Scientist: The surface our nanobody covers is mostly one helix and its neighbouring loops, on the TIR-like domain of a Thoeris ThsB protein from Methanobacteriales.

The target sequence is MFQEDEIIYHLFISHNGEGDEEYLTFIQRLIEARNFEWEDHGIPGKNSSEDLRKQIEPAEVVIILAGLYARHHDLIQEQVNIALKLGKPMVLIRPYGMEEVPEELEKISSGVVGWNRVCIVERIQESLEEE

The starting nanobody is QVQLQESGGGLVQPGGSLRLSCAASGLTASGYVMSWYRQAPGKERELVATTIASTGNTQYADSVKGRFTISRDNAKNTVSLQMNSLKPEDTAVYYCNLLVARDGVVQQYWGQGTQVTVSS

Modelled complex:
């Protein structure tokens, strides 16, 4: 079904269970974005490999929060690996208040962006155009 | 079951101060984000201040930087907003906001709002 003048972006936003405040703050930024319709297929707390695959498979763009990667390396690395296997473009968000991200993540991402909501939206949109 | 209760609004002269407070009840999650928003007549609701307890970082709207201070008491699940050097353009209904993930879904809760009026 074709919908006029509305594009809904299907995202997977990296998560570390319920209650990670950096994850929640990122969601707040997307809620605040104007003229940007989105749906997050991530389900905080559903962390088996099968659960993660089911969450990442419908996403068009995978958002990796580098702050979560730094604090919960193995879980977020698994999310990155699934996204790579499924061929998903990945947008990397800098840790809040910092400029640097792990070099290994930067090399495989479609781009790195800070916590500016306009820049976040633009990077997501650009990642789909660069496929 | 989550409920937010704001307090501290009122009428104040330009240059004056007010302190808003918001307490969350029924909250069982270990992590959450509490923020202050405001909405002036005819305008969209805007984020005024937020704090990320896990990192200690704060964010303010440009129009309030240096005048407003957000603080958070995690033991009481309470957020406060100290508003100094108030201007007529700060007149709005101020809302407490909570984001929390529950049962795998991010949920957003709003308080009823408290009126702040800055007028000579």
């Amino acid at each position: 079904m074709f919908q006029e003048d509305e594009i809904i972006y299907h995202l997977f936003i990296s998560h570390n269970g319920e209650g990670d405040e950096e994850y929640l703050t990122f969601i707040q930024r997307l809620i605040e974005a104007r003229n940007f319709e989105w749906e997050d297929h991530g389900i905080p707390g559903k962390n088996s490999s099968e659960d993660l695959r089911k969450q990442i498979e419908p996403a068009e763009v995978v958002i990796i929060l580098a702050g979560l990667y730094a604090r919960h390396h193995d879980l977020i690395q698994e999310q990155v690996n699934i996204a790579l296997k499924l061929g998903k473009p990945m947008v990397l968000i800098r840790p809040y208040g910092m400029e640097e991200v792990p070099e290994e993540l930067e090399k495989i991402s479609s781009g790195v962006v800070g916590w500016n909501r306009v820049c976040i939206v633009e990077r997501i949109q650009e990642s789909l155009e660069e496929e | 079951q989550v409920q937010l209760q704001e307090s501290g609004g009122g009428l104040v002269q330009p240059g004056g101060s007010l302190r808003l407070s918001c307490a969350a009840s029924g909250l069982t999650a270990s992590g959450y984000v509490m923020s202050w928003y405001r909405q002036a007549p005819g305008k969209e609701r805007e984020l005024v201040a937020t704090t990320i307890a896990s990192t200690g970082n704060t964010q303010y709207a440009d129009s309030v930087k240096g005048r407003f201070t957000i603080s958070r008491d995690n033991a009481k699940n309470t957020v406060s907003l100290q508003m100094n050097s108030l201007k007529p353009e700060d007149t709005a209904v101020y809302y407490c906001n909570l984001l929390v993930a529950r049962d795998g879904v991010v949920q957003q809760y709003w308080g009823q709002g408290t009126q702040v009026t800055v007028s000579s």

What holds them together?

Colleague: Everything here is deduced from computed structures, binding outcomes included, with no measurements behind it. Numbering runs sequentially along each chain, with no antibody scheme. Target Glu21 hydrogen-bonds to the CDR1 and CDR2 backbones and forms a salt bridge with nanobody Arg72. Further along, target Gln28 and Glu32 hydrogen-bond to the nanobody's sheet, while CDR3 lies over the target's Tyr23, Leu24 and Ile27.

Scientist: Take a mutant with Asn57Ser in CDR2 and Gln107Glu in CDR3. Asn57 rests against target Tyr96, and Gln107 has no lasting contact. What happens?

Colleague: Predicted affinity rises, so this becomes the parent sequence, the design that later mutants are built on and compared with. Ser57 still meets Tyr96 and Glu107 stays clear of the target, so the contacts don't explain the gain.

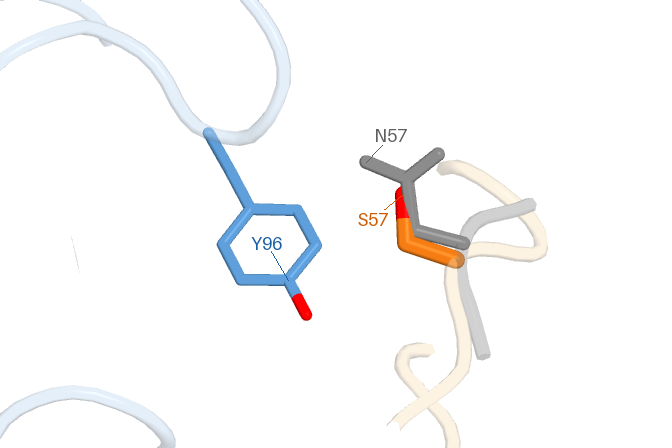
Asn57Ser beside target Tyr96, with the old side chain gray, the new one orange and target residues blue. Dashes in these pictures mark polar contacts in a single prediction; the discussion ignores those that don't recur across predictions.

Scientist: What about Arg102Tyr with Val106Ala, both in CDR3? Arg102 grazes target Glu18, while Val106 sits on Tyr23, Leu24 and Ile27.

Colleague: Predicted binding is much weaker. Tyr102 also just grazes Glu18, but Ala106 retains only a faint touch on Ile27. Alanine is probably too short to cover that hydrophobic patch, and new contacts elsewhere don't compensate, though either change could contribute.

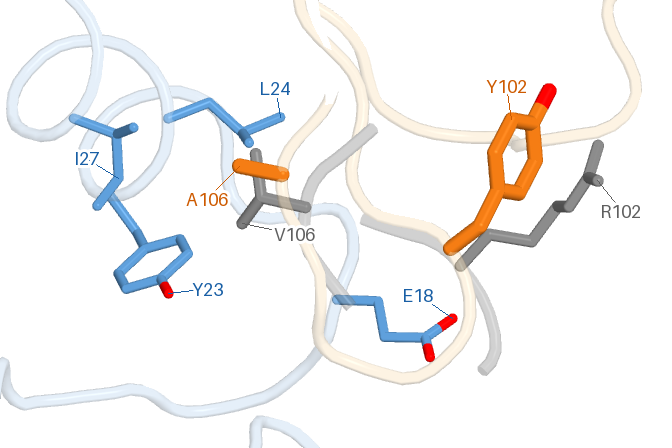
Val106Ala and Arg102Tyr with target Glu18, Tyr23, Leu24 and Ile27.

Scientist: Ser54 in CDR2 bonds to target Glu21 through its backbone, and Ala101 in CDR3 touches Glu18. How do Ser54Arg and Ala101His fare?

Colleague: Predicted affinity falls sharply. Arg54 keeps the backbone bond and adds a salt bridge to target Asp20, and His101 touches Glu18 and Pro44. However, nanobody Val106 loses target Tyr23, so the added bulk may displace CDR3.

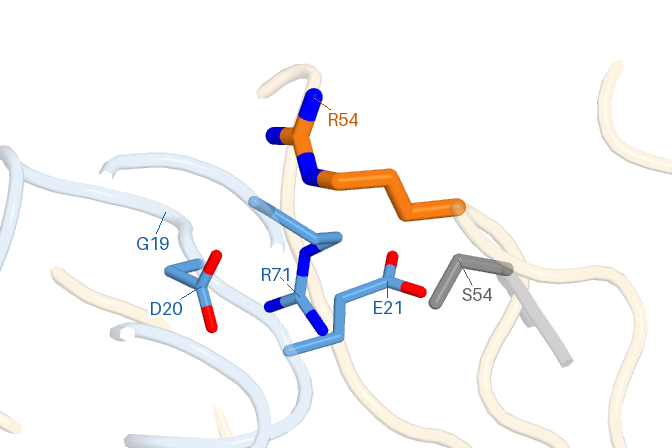
Ser54Arg near target Gly19, Asp20, Glu21 and Arg71.

Scientist: And Gly31Tyr with Ala53Tyr? Gly31 in CDR1 skims target Gly19, Glu21 and Leu24, and the Ala53 backbone bonds to Glu21.

Colleague: They are predicted to diminish binding greatly. Tyr31 leans on Glu21 and Tyr53 keeps the backbone bond, but nanobody Tyr32 loses its own. The rings may crowd the loops that cradle this glutamate.

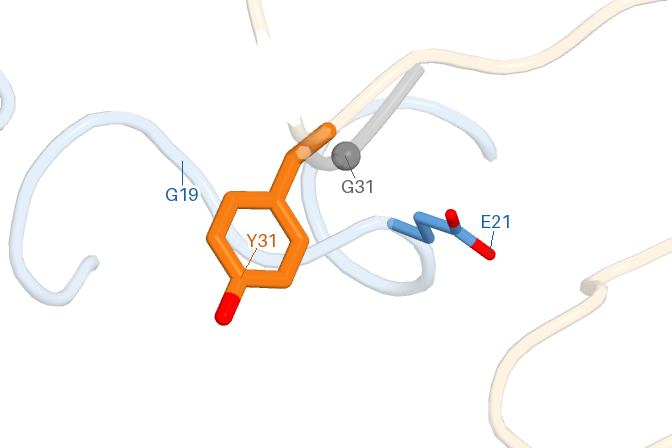
Gly31Tyr beside target Gly19 and Glu21.

Scientist: Suppose we combine Thr55Ile in CDR2 with Ala101Val. Thr55 has no persistent contact, and Ala101 touches target Glu18.

Colleague: That is predicted to boost binding, and both changes enter the parent sequence. Ile55 reaches target Tyr96, while Val101 meets Glu18, Gly19 and Pro44. Modest hydrophobic additions plausibly fill space at both sites. The Tyr32 backbone bond disappears here too, so its loss alone is unlikely to explain the previous mutant.

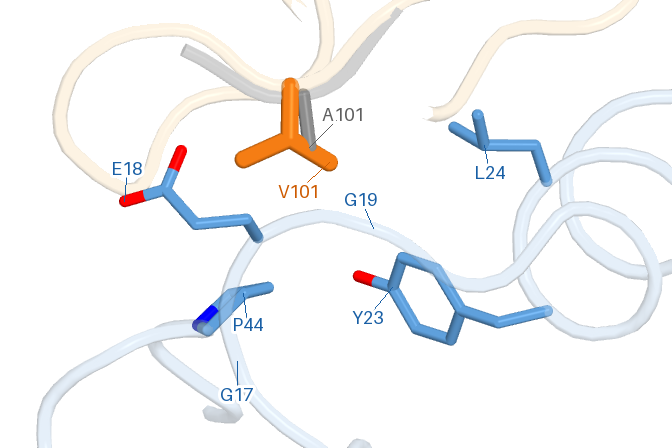
Ala101Val among target Gly17, Glu18, Gly19, Tyr23, Leu24 and Pro44.

Scientist: Next are Ser54Tyr and Val101Arg. Ser54 touches and backbone-bonds to target Glu21, and Val101 has the contacts you just described.

Colleague: Predicted binding is far weaker. Tyr54 trades Glu21 for a hydrogen bond and contact with target Arg71. Arg101 touches Glu18, Tyr23 and Pro44 and forms a salt bridge with Asp40, but nanobody Val106 again loses Tyr23. The new polar bonds apparently don't repay the disturbed fit.

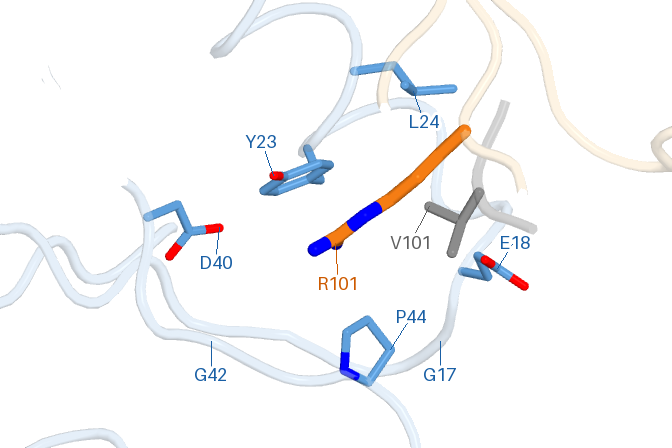
Val101Arg with surrounding target residues, including Glu18, Tyr23, Asp40 and Pro44.

Scientist: What do Ile55Glu and Val106Ser do? Ile55 lies against target Tyr96, and Val106 covers Tyr23, Leu24 and Ile27.

Colleague: Predicted affinity falls steeply, and the complex has no reliable placement, so new contacts can't be read. Making both hydrophobic side chains polar presumably removes favourable burial.

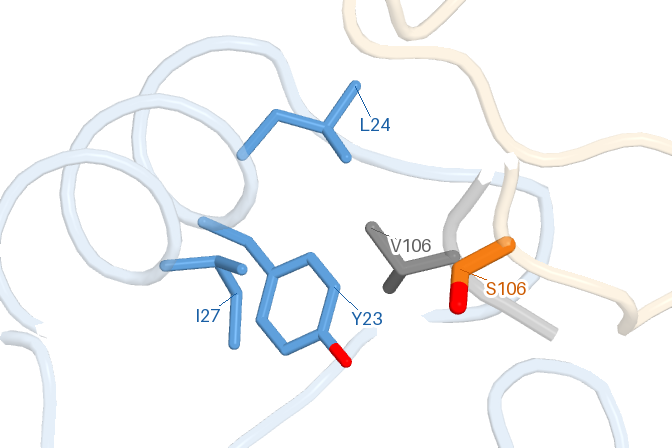
Val106Ser, with the mutant overlaid on the earlier design's pose, by target Tyr23, Leu24 and Ile27.

Scientist: How about Ser57Asn with Arg102Val? Ser57 touches target Tyr96, and Arg102 now has no regular partner.

Colleague: Predicted binding is essentially unchanged, and the parent sequence stands. Asn57 still touches Tyr96, and Val102 makes no lasting contact. Unless the changes cancel, serine isn't essential at 57, nor arginine at 102.

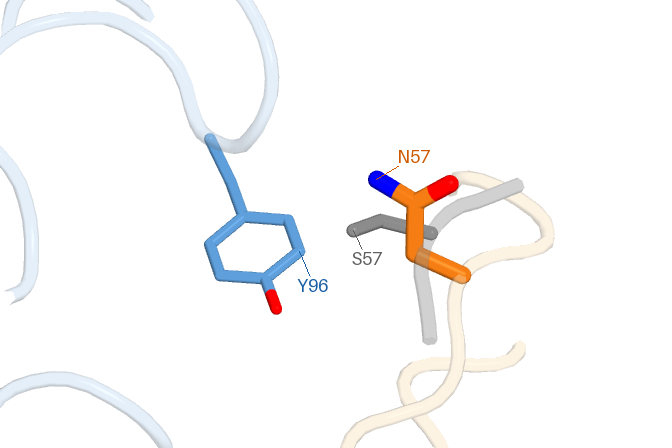
Ser57Asn next to target Tyr96.

Scientist: Ile52 in CDR2 rests on target Glu21 and Thr25, and Val101 on Glu18, Gly19 and Pro44. What follows from Ile52Val and Val101Tyr?

Colleague: Predicted affinity falls. Val52 keeps the same partners, while Tyr101 holds Glu18 and Pro44 but loses Gly19. Like histidine and arginine, tyrosine may be too large at 101, although each came with another change.

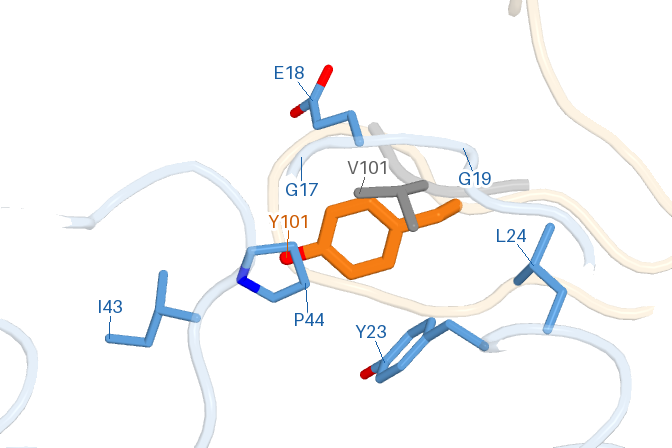
Val101Tyr amid target residues including Glu18, Gly19, Ile43 and Pro44.

Scientist: Consider Val100Ala and Gln108Glu in CDR3. Val100 only brushes target Leu24, and Gln108 has no stable contact.

Colleague: Predicted affinity stays about level, and neither is adopted here. Ala100 still brushes Leu24, and Glu108 just reaches target Ile31. Both seem too peripheral to matter much.

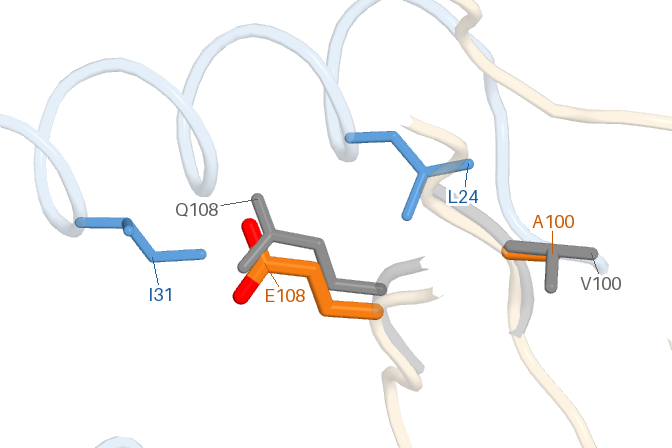
Val100Ala and Gln108Glu with target Leu24 and Ile31.

Scientist: Ile55 and Ser57 both touch target Tyr96. What if they change together, as Ile55Leu and Ser57Gly?

Colleague: Predicted binding is much the same, so the parent sequence stays. Leu55 moves to target Glu22, and Gly57 hardly meets Tyr96. The backbone of nanobody Thr58 gains a hydrogen bond to Tyr96, which may offset contacts lost here and elsewhere.

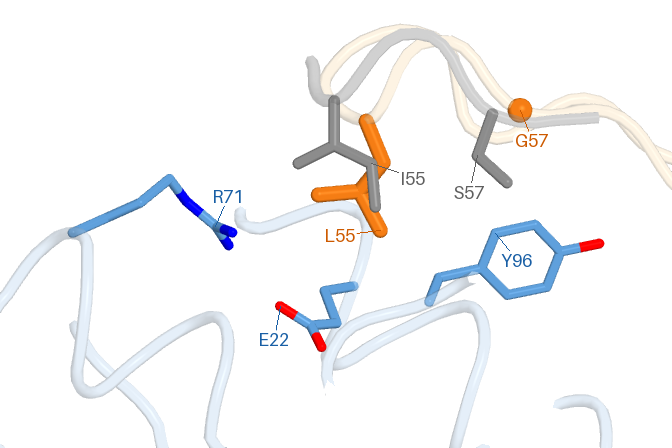
Ile55Leu and Ser57Gly near target Glu22, Arg71 and Tyr96.

Scientist: And Tyr32Glu plus Ile52Tyr? Tyr32 in CDR1 lightly touches target Glu21 and Leu24, while Ile52 sits on Glu21 and Thr25.

Colleague: The pair is predicted to diminish binding severely. Glu32 retains the light contacts, and Tyr52 keeps both partners and adds a hydrogen bond to Thr25. The contacts don't explain it, though a ring may fit poorly at 52, or the new acid may repel Glu21.

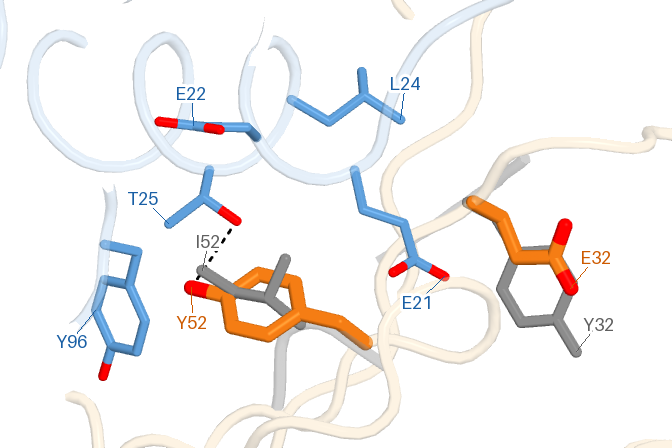
Ile52Tyr and Tyr32Glu by target Glu21, Glu22, Leu24, Thr25 and Tyr96.

Scientist: What about Gln59Tyr in CDR2 with Val100Ala? Gln59 hydrogen-bonds to target Arg29, and Val100 brushes Leu24.

Colleague: Predicted binding is stronger, and both join the parent sequence. Tyr59 lies against Arg29, and aromatic rings pair well with arginine's flat, charged end. Nanobody Thr50 gains a hydrogen bond to target Gln28 as nanobody Tyr37 loses one. Ala100 still only brushes Leu24 and appeared in a neutral mutant earlier, so tyrosine is the likelier cause, though it isn't isolated.

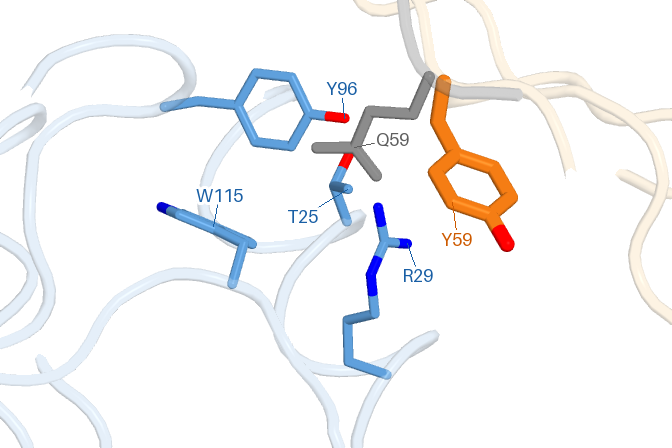
Gln59Tyr with target Thr25, Arg29, Tyr96 and Trp115.

Scientist: Val33 in CDR1 contacts target Glu21 and Leu24, and Leu99 in CDR3 contacts Leu24 and Gln28. How do Val33Thr and Leu99Ile compare?

Colleague: Predicted affinity falls. Thr33 keeps Leu24 but loses Glu21. Ile99 retains both partners, yet nanobody Val106 slips off Leu24. A hydroxyl at 33 or altered branching at 99 could loosen the cluster around that leucine.

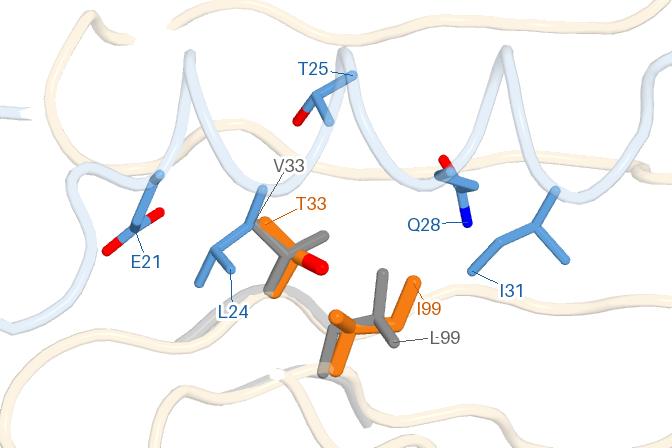
Leu99Ile and Val33Thr against target Glu21, Leu24, Thr25, Gln28 and Ile31.

Scientist: Suppose we make Ser57Asn and Tyr59Gln, where Ser57 touches target Tyr96 and Tyr59 lies against Arg29.

Colleague: Predicted binding is weaker, even though Asn57 hydrogen-bonds to the Tyr96 backbone and Gln59 to Arg29. Since Ser57Asn seemed harmless before, losing the ring at 59 is the more probable cost.

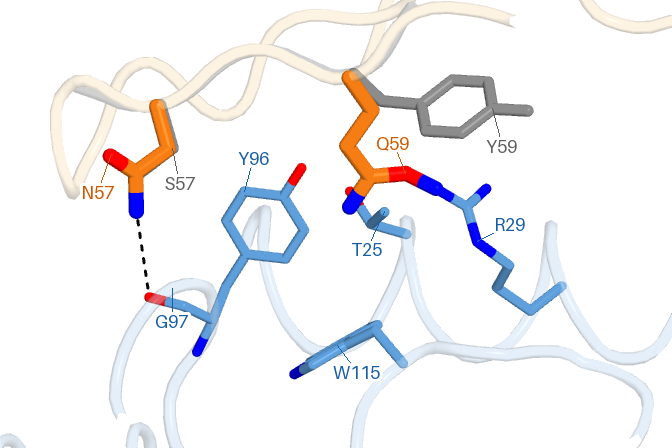
Tyr59Gln and Ser57Asn near target Thr25, Arg29, Tyr96, Gly97 and Trp115.

Scientist: And Tyr59Gln with Ala53Phe? Tyr59 meets target Arg29, and the Ala53 backbone bonds to Glu21.

Colleague: That is also predicted to diminish binding. Phe53 preserves the backbone bond and Gln59 bonds to Arg29, while target Gln28 switches from nanobody Thr50 back to Tyr37. This fits a preference for tyrosine at 59, but leaves the phenylalanine's effect unclear.

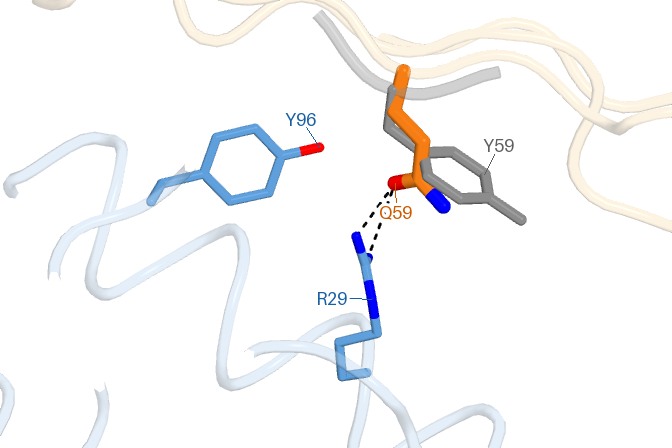
Tyr59Gln beside target Arg29 and Tyr96.

Scientist: What comes of Tyr32Ile with Ser57Gly? Tyr32 skims target Gly19, Glu21 and Leu24, and Ser57 touches Tyr96.

Colleague: Predicted affinity falls. Ile32 skims the same residues, and Gly57 mostly lets go of Tyr96. Glycine was tolerated there alongside Leu55, so Tyr32 may help shape CDR1, but the contacts don't settle it.

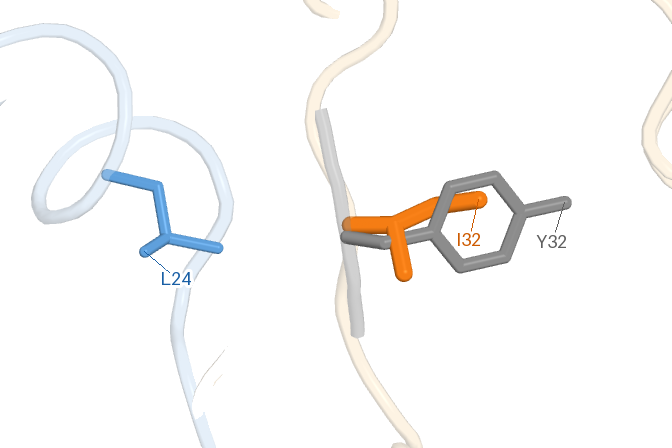
Tyr32Ile near target Leu24.

Scientist: How about Val33Lys and Tyr59Arg? Val33 sits on target Glu21 and Leu24, and Tyr59 on Arg29.

Colleague: Predicted binding is far weaker. Lys33 touches Leu24 and Thr25 and hydrogen-bonds to Gln28, which loses its bonds to nanobody Ser35 and Thr50. Arg59 puts positive charge beside Arg29. Disrupted bonding and repulsion probably both contribute.

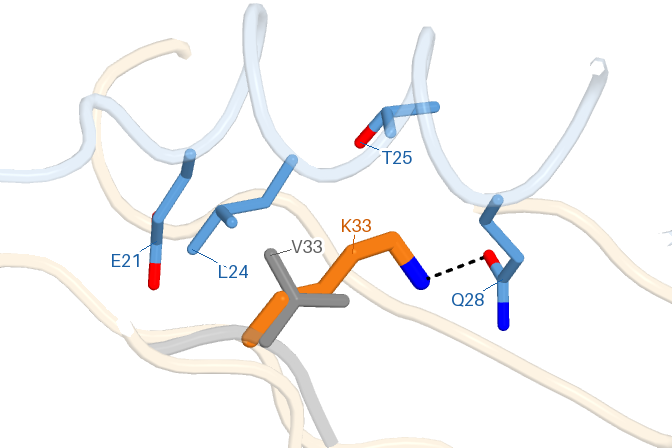
Val33Lys with target Glu21, Leu24, Thr25 and Gln28.

Scientist: Which design comes out best overall?

Colleague: The parent sequence carrying Thr55Ile, Asn57Ser, Gln59Tyr, Val100Ala, Ala101Val and Gln107Glu. Its predicted binding is much stronger than the starting nanobody's, and its interface is modelled with confidence.

Its sequence is QVQLQESGGGLVQPGGSLRLSCAASGLTASGYVMSWYRQAPGKERELVATTIASIGSTYYADSVKGRFTISRDNAKNTVSLQMNSLKPEDTAVYYCNLLAVRDGVVEQYWGQGTQVTVSS

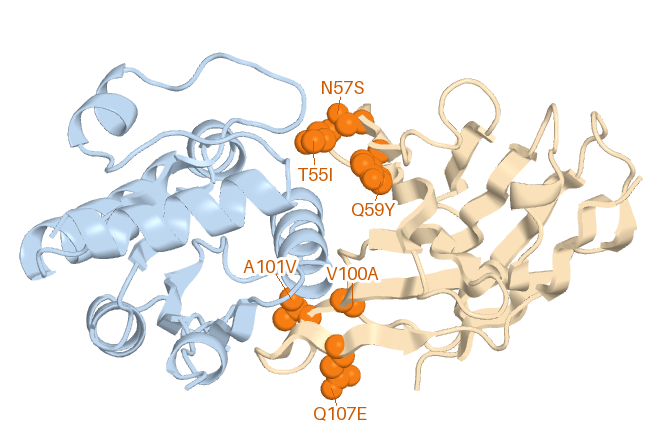
The final complex, with the target pale blue, the nanobody pale orange and side chains that differ from the start as orange spheres.

Scientist: So what does this target want from a binder?

Colleague: The predictions favor hydrophobic cover for its helix, with nanobody Val33, Leu99 and Val106 around target Leu24, Val106 also reaching Tyr23 and Ile27, and Ile52 against Glu21 and Thr25. Target Glu21 takes backbone bonds from small residues at 53 and 54, plus a salt bridge from nanobody Arg72. Nanobody Ser35 and Thr50 bond to target Gln28, and framework Tyr37 and Glu44 hold target Glu32 and Arg34. At the edges, the predictions favor a compact valine at 101, isoleucine or leucine at 55, and tyrosine at 59 against target Arg29. Positions 57 and 100 seem more forgiving.

Because the changes came in pairs, the cautions are inferences. The predictions argue against shrinking Val106, making the hydrophobic positions polar, replacing Tyr32, adding bulk at 101 or around target Glu21, and placing positive charge beside target Arg29. An extra hydrogen bond or salt bridge is no assurance of stronger predicted binding.